# Mutating a nanobody against a Verrucomicrobium nucleotidyltransferase

The target is a nucleotidyltransferase family protein from an unclassified Verrucomicrobium.

Target sequence: MPSPAMPTTAILLLAAGSSSRLGRPKQLLPYGQGTLLRHAAQTAIAAALGPVIVVLGSSAPECRETLLDLPVKLVTNPRWQEGMGTSLACGMQSVSEADHKAVIIMLCDQPAVTAAMLRALVQHQHQQSHLHGAGCSMVVSRHDENGTLGPPVLFAAQHFPQLRLLQGHEGARALFRQQPPAELGYLPCPEAAFDIDTEQDVAALAHR

Starting nanobody, numbered sequentially: EVQLVESGGGLVQAGGSLRLSCVASGIISSLNAMAWYRQPPGNERDWVATIFGTNIDYADSVKGRFTVSRDNAKNTLYLQMNSLEPEDTATYYCWDIKREIWGQGTLVTVSS

Co-folded model of the target and the binder:
């Protein structure tokens, strides 16, 4: 009997931004056998947690070309210039409380994040829920020993309505900053601290 | 409509081998992105392996003992399980990632 208790966790890969500090599309930077964006999509697929939804915006036609053969859903946010909140909201239109128990928000500019780390977010959320009954409805990555928090972030389905309403420059941080610290799950993920914003970061990418 | 049917499970002694099959039926063009999961008795499901294009990833607990392969002509995904241990006892499921389709599962019991 296929189990309704085996609902999936969707992965929302944000790739709509213009990379203003770098001056060229970071999504299209060479990495491995393809691009930074393609690598992030392949990581999400390899996690095998659920559907992978990629939100495009700036340079969408070029980005789409790098993903055509991958088992992902591509959505284009026409309002990407208004800020990340609109891209999150756009992608969340493909995520349903009926089909998905959680969503992971993932960025394309964190190439050291692995499929195992994405799976660990789900495992951590399940483990905390069993220990506390009420559980944690959000699991955030801790990027360093100074307590920097950010993506990848898991949100349980109860938060989907709020994610759909994000606007402007609001990001996933807007939701998890509002939670009492005792209600957040934290997963060490120092690999997520390496992100690509400048030409110096691009140079560092070549040594990885 | 696509359905996945696993087979090849059964009772095997520790150290033995089994080959599981997952046959896709219906209108399907390829098994491009698939995964194997297992659910030990009384436990939550665990990820076993993912195959996607030419890339194959394995859980640490099965790496070196299990091998995934695919025959697109037969619309069949395989899991070759060698050096089986009692902790490999579980119902094994195949999962079509893009279509979000689970198979019905096939039970593997490894006796000591």
């Amino acid at each position: 009997m296929p189990s309704p208790a085996m609902p999936t966790t969707a992965i929302l890969l944000l790739a709509a931004g213009s990379s203003s500090r770098l001056g060229r599309p970071k999504q299209l930077l060479p990495y491995g056998q393809g691009t930074l964006l393609r690598h992030a999509a392949q990581t999400a697929i390899a996690a095998a947690l659920g559907p992978v939804i990629v939100v495009l915006g700036s340079s969408a036609p070029e980005c789409r070309e790098t993903l055509l053969d991958l088992p992902v859903k591509l959505v284009t946010n026409p309002r990407w210039q208004e800020g990340m909140g609109t891209s999150l909201a756009c992608g969340m239109q493909s995520v349903s409380e009926a089909d998905h128990k959680a969503v992971i928000i993932m960025l394309c500019d964190q190439p050291a994040v692995t499929a195992a780390m994405l799976r660990a977010l789900v495992q951590h959320q399940h483990q905390q829920s069993h220990l506390h009954g009420a559980g944690c409805s959000m699991v955030v990555s801790r990027h360093d020993e100074n307590g920097t928090l950010g993506p990848p972030v898991l949100f349980a389905a109860q938060h989907f309505p709020q994610l759909r309403l994000l606007q402007g420059h609001e990001g996933a941080r807007a939701l998890f900053r509002q939670q009492p610290p005792a209600e957040l799950g934290y997963l060490p993920c120092p690999e997520a601290a390496f992100d690509i914003d400048t030409e110096q970061d691009v140079a560092a990418l070549a040594h990885r | 409509e696509v359905q996945l049917v696993e087979s090849g499970g059964g009772l095997v002694q520790a150290g033995g081998s089994l080959r599981l099959s997952c046959v896709a039926s219906g209108i399907i063009s390829s098994l491009n992105a698939m995964a194997w999961y297992r659910q030990p008795p009384g436990n939550e499901r665990d990820w076993v392996a993912t195959i996607f294009g030419t890339n194959i990833d394995y859980a640490d607990s099965v790496k070196g003992r299990f091998t995934v392969s695919r025959d697109n002509a037969k619309n069949t995904l395989y899991l070759q399980m060698n050096s089986l241990e009692p902790e490999d006892t579980a119902t094994y499921y195949c999962w079509d990632i893009k279509r979000e389709i689970w198979g019905q599962g096939t039970l593997v019991t490894v006796s000591s």

Every structure and binding outcome here comes from computation, not experiment.

## E100F

The nanobody's E100, in CDR3, hydrogen-bonds to target T8 and rests against target P51. Is E100F tolerated without loss of predicted affinity?

No, predicted affinity falls sharply, and no reliable binding pose emerges. Phenylalanine cannot keep the hydrogen bond, and its ring may be too bulky here. The starting design remains the template, the best design so far and the base for the next round.

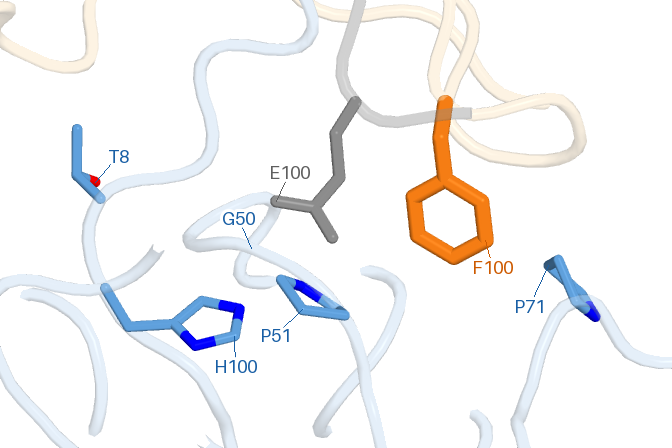
E100F near target T8, G50 and P51, with the old side chain in gray, the new one in orange and target residues in blue. Dashes in these pictures mark polar contacts in a single prediction; the text goes by what most predictions agree on, which may be fewer bonds.

## I97Q

Also in CDR3, I97 lies against target A48. How should I97Q rank against the template in predicted binding?

Far above it. Q97 touches target I45 and hydrogen-bonds to the backbone of target G50. Elsewhere, the nanobody's E44 and W102 gain contacts with target H126 and T8, respectively, while its T50 loses a hydrogen bond to target A46. The amide probably satisfies a loop backbone group that isoleucine cannot. I97Q joins the template.

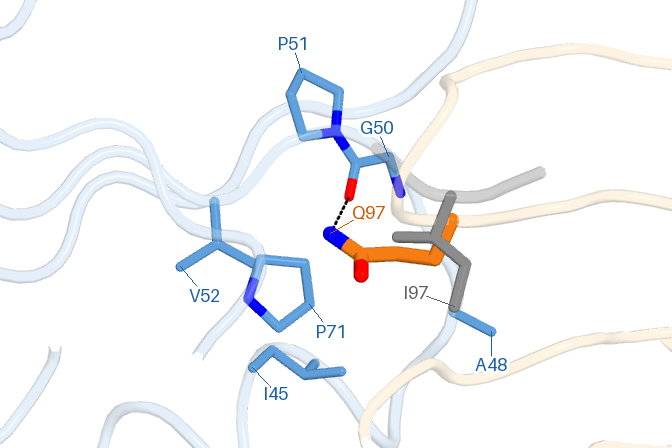
I97Q beside target I45, A48 and G50.

## K98R

The next CDR3 residue, K98, leans on target P71. Does K98R enhance predicted binding?

No, it is essentially unaltered. R98 touches the same proline, although the nanobody's E44 and Y93 lose their contacts with target H126 and M6. Either long, positive side chain seems to serve, and the template keeps K98.

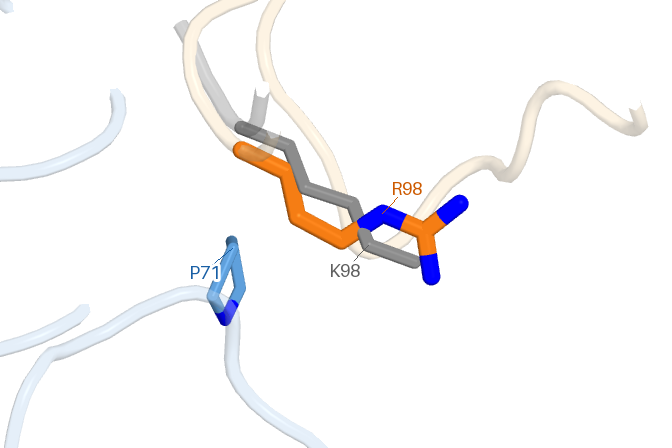
K98R beside target P71.

## L31F

In CDR1, L31 contacts target D69. How does L31F change predicted binding?

It erodes it. F31 only grazes target D69 and P71. The nanobody's Q97 gains a hydrogen bond to the backbone of target I45, but its E44 leaves target H126. The ring apparently finds no snug place to sit, and L31 stays.

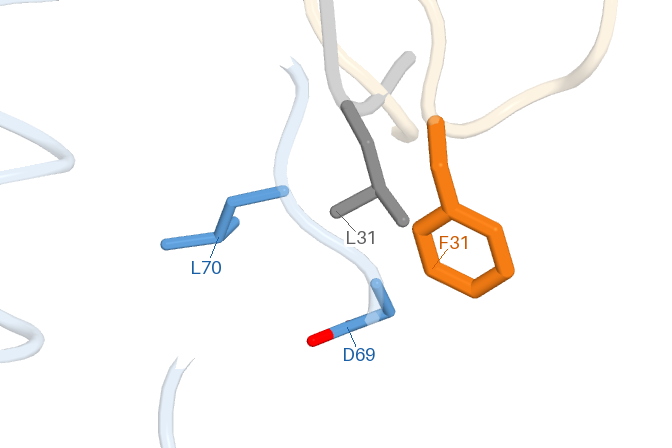
L31F near target D69 and L70.

## F52I + D57W + Q97I + K98L

In CDR2, F52 covers target Q42, I45 and A46, while D57 forms a salt bridge with target R119. In CDR3, Q97 contacts target I45 and G50, and K98 touches target P71. Do these four hydrophobic replacements make a weaker predicted binder?

Yes, much weaker, with no dependable pose. Removing both the salt bridge and the hydrogen bond to target G50 is a plausible cause, but no single mutation can be blamed. None is kept.

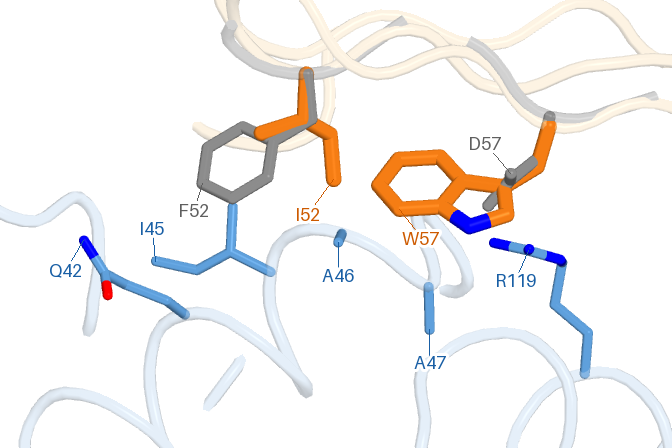
F52I and D57W laid onto the template's pose, near target Q42, I45, A46 and R119.

## L31V + F52V + Q97L + E100Q

The nanobody's L31 touches target D69, F52 sits on the target helix bearing I45, Q97 bonds to target G50, and E100 meets target P51. Is this combination tolerated without loss of predicted affinity?

No, the predicted loss is large, and the pose shifts. V31 has no lasting contact, V52 only brushes target I45, L97 touches target A48, and Q100 lies on target G50 and P51. The nanobody's T50 regains its hydrogen bond, but several framework contacts disappear. Losing the Q97 amide may matter, though the mutations are not separated here. The template stands.

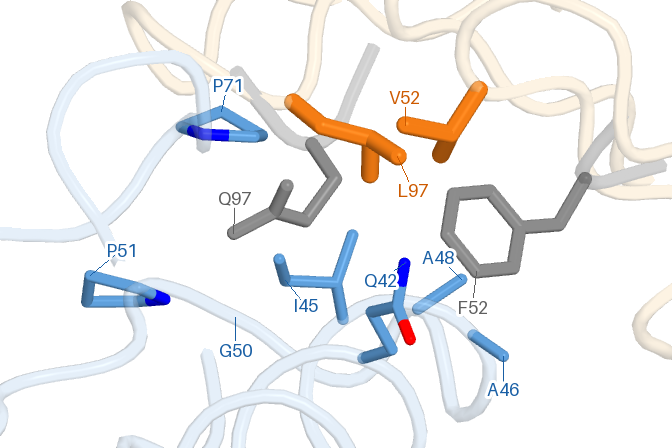
Q97L and F52V near target I45, A46, A48 and G50.

## E100D

In the template, E100 rests on target P51. Where should E100D rank in predicted binding?

Far below the template, and without a convincing pose. Aspartate keeps the charge but is one carbon shorter, which may cost packing against the proline and put the carboxylate in a poorer spot. E100 is retained.

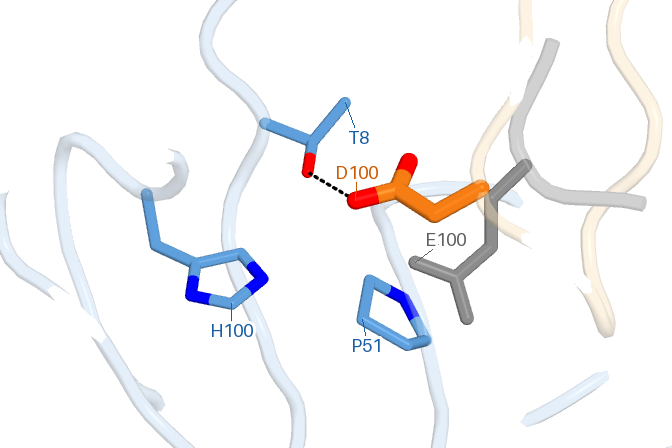
E100D near target T8 and P51.

## F52V

The ring of the nanobody's F52 spans target Q42, I45 and A46. Is predicted binding enhanced by F52V alone?

Yes, it is enhanced. V52 touches only target A46, and the nanobody's Y93 loses its contact with target M6, so the contacts do not explain the gain. A mutation from a poorly ranked combination can evidently help on its own. F52V enters the template.

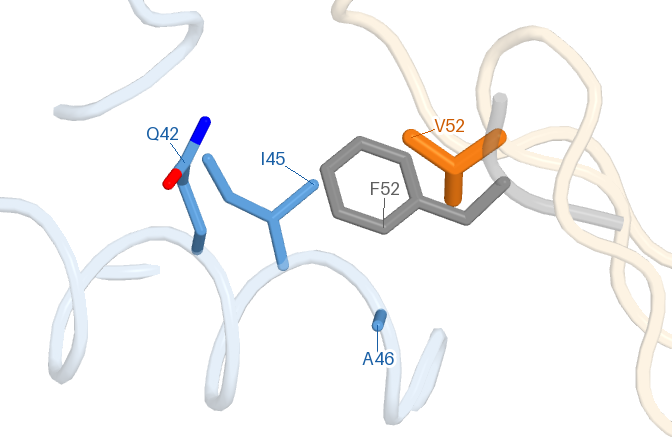
F52V facing target Q42, I45 and A46.

## Q97R

The nanobody's Q97 hydrogen-bonds to the backbone of target G50. What does Q97R do to predicted binding?

It erodes it severely, leaving no trustworthy pose. Arginine can donate hydrogen bonds too, but its length and charge probably fit poorly where the neutral amide sits. Q97 stays.

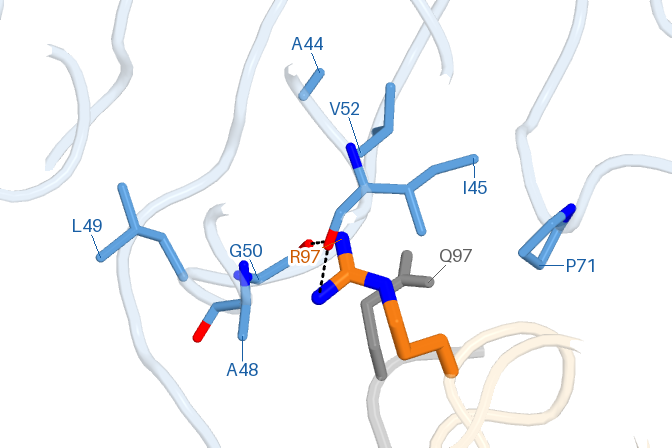
Q97R near target I45, A48 and G50.

## L31I

The nanobody's L31 now touches target D69 and L70. Does L31I weaken predicted binding?

Yes, greatly. I31 contacts target D69 and P71, and the backbone of the nanobody's W102 loses a hydrogen bond to target S3. Branching near the backbone may disturb CDR1, though the contacts hardly account for so large a drop. The mutation is discarded.

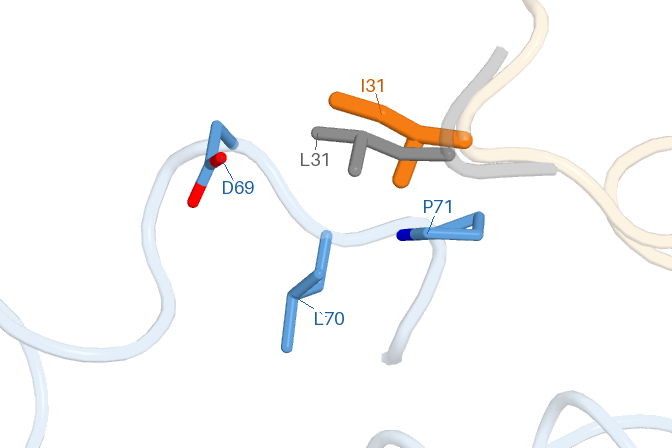
L31I beside target D69, L70 and P71.

## L31G + V52Y + N55S + E100Q

The nanobody's L31 touches target D69 and L70, V52 touches target A46, and E100 touches target P51. N55, in CDR2, has no persistent contact. Are these four mutations tolerated without loss of predicted affinity?

Yes, and predicted affinity even improves. Y52 spreads over target Q42, I45 and A46, and Q100 lies against target G50 and P51. G31 just brushes target P71, and S55 remains out of contact. Wider coverage of the helix and a neutral amide by the loop could both help, but the credit belongs to the set. All four join the template.

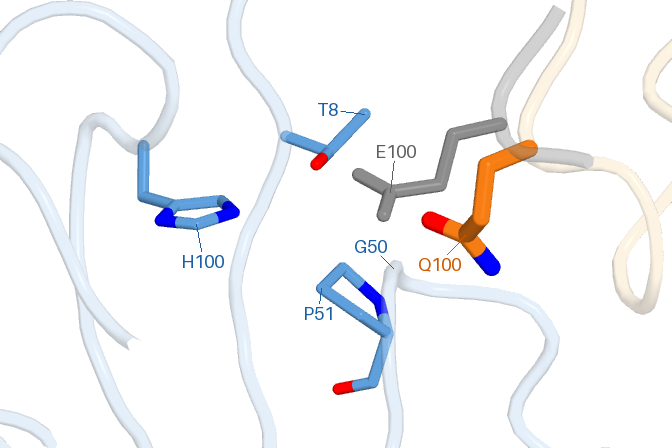
E100Q beside target T8, G50 and P51.

## G31R

The nanobody's G31 makes only glancing contact with target P71. How should G31R rank against the template in predicted binding?

Below it. R31 forms a salt bridge with target D69, but the nanobody's W102 loses its contact with target T8. The new charge pair may not repay the cost of holding a flexible side chain still. G31 remains.

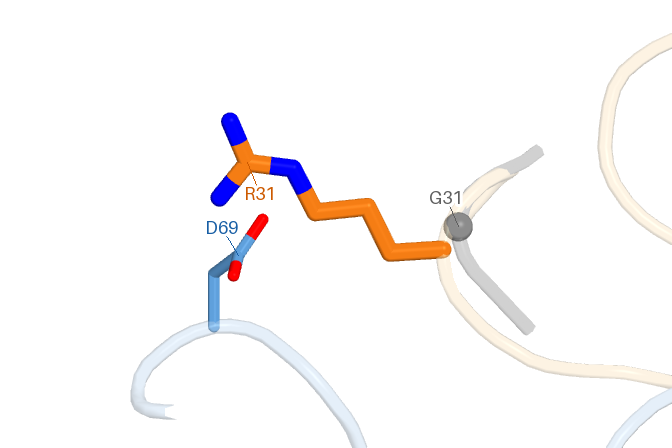
G31R near target D69.

## G31Y

Again the site is the nanobody's G31, which skims target P71. Does G31Y enhance predicted binding?

No, it diminishes it. Y31 also merely skims that proline, so the ring adds bulk without useful packing, and CDR1 may miss glycine's flexibility. The template is unchanged.

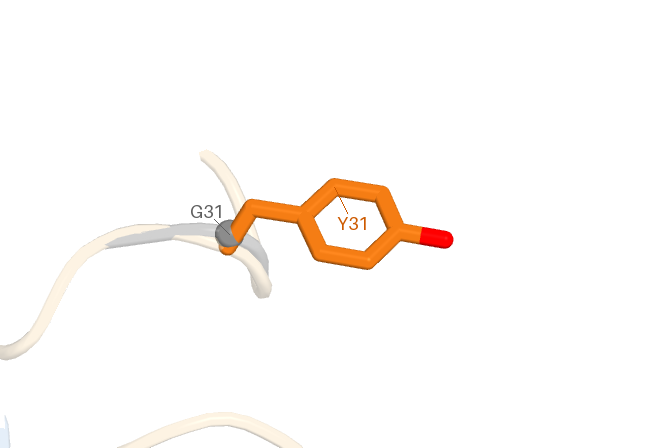
G31Y, with no target residue close enough to be drawn.

## N32F + T50S + Y52R + Q100F

In CDR1, N32 grazes target P71. The nanobody's T50 touches target A48, Y52 covers target Q42, I45 and A46, and Q100 meets target G50 and P51. How does this set change predicted binding?

It erodes it heavily, and no credible pose is found. F100 is a suspect, given the E100F result, as is placing a charge against the helix's nonpolar residues, but this round cannot separate the causes. None is carried forward.

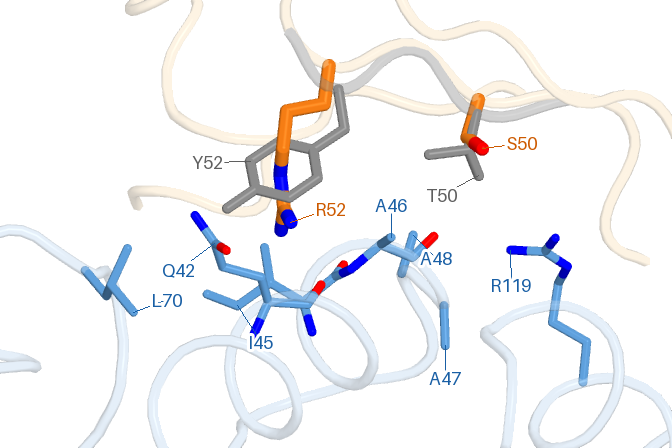
Y52R and T50S laid onto the template's pose, near target Q42, I45, A46 and A48.

## Q100Y

The nanobody's Q100 lies against target G50 and P51. Does Q100Y make a weaker predicted binder?

Yes, far weaker. Y100 keeps both contacts and adds a hydrogen bond to the backbone of target V52, so the contacts do not explain the loss. Together with the phenylalanine results, it suggests that this site accommodates rings badly. Q100 stays.

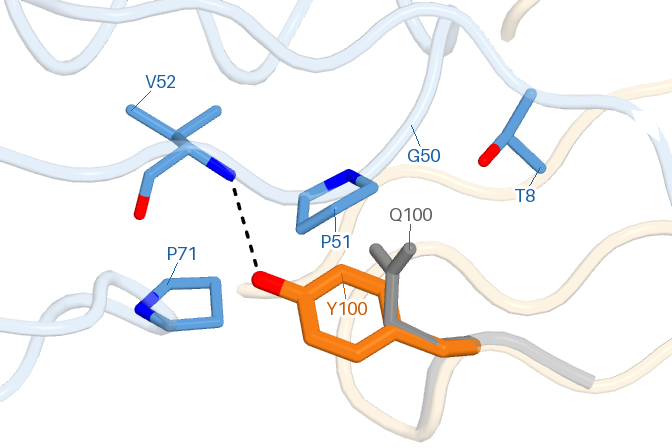
Q100Y near target G50, P51 and V52.

## D57S

In CDR2, D57 forms a salt bridge with target R119. Is D57S tolerated without loss of predicted affinity?

No, predicted affinity drops steeply, and no reliable pose remains. Short, neutral serine cannot replace the charge pair, which probably anchors this side of the interface. D57 is kept.

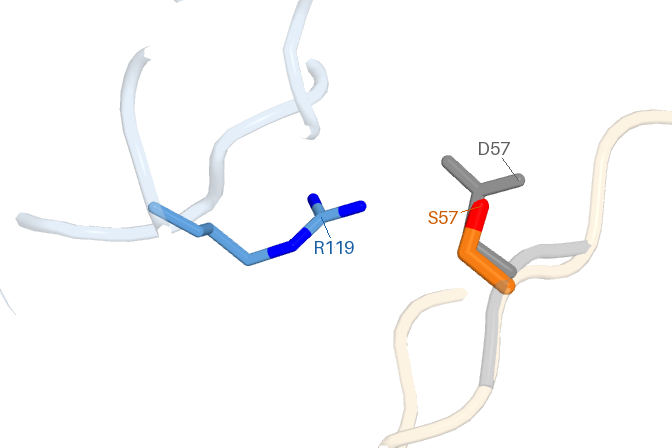
D57S near target R119.

## The resulting design

The best design carries L31G + F52Y + N55S + I97Q + E100Q relative to the start. It ranks far above the starting nanobody in predicted binding, and its interface is modelled with confidence.

Final sequence: EVQLVESGGGLVQAGGSLRLSCVASGIISSGNAMAWYRQPPGNERDWVATIYGTSIDYADSVKGRFTVSRDNAKNTLYLQMNSLEPEDTATYYCWDQKRQIWGQGTLVTVSS

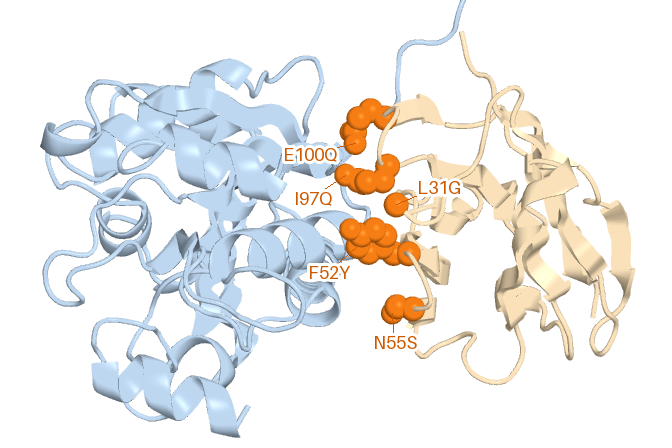
The final complex, with the target in pale blue, the nanobody in pale orange and side chains that differ from the start as orange spheres.

## What this target wants from a binder

The predictions favor glutamine at nanobody position 97, bonding to the backbone of target G50, and aspartate at 57, paired with target R119. At 100, beside target P51, they favor a medium-length polar side chain, glutamine or glutamate. At 52, valine or tyrosine suits the target helix bearing A46, although tyrosine's support comes from a combination. At 98, lysine and arginine serve about equally against target P71.

The nanobody's framework supplies further modelled contacts that no mutation tests: Y37 bonds to the backbone of target A48, W47 lies on target R119, and R45 and W102 meet target M6. In CDR3, W95 covers target T8 and A48.

The predictions disfavor rings or aspartate at nanobody position 100, arginine or isoleucine at 97, and losing the acid at 57. Position 31 is best left as the glycine of the final design, since every single mutation there to a bulky or branched residue lowers predicted binding, even one that adds a salt bridge.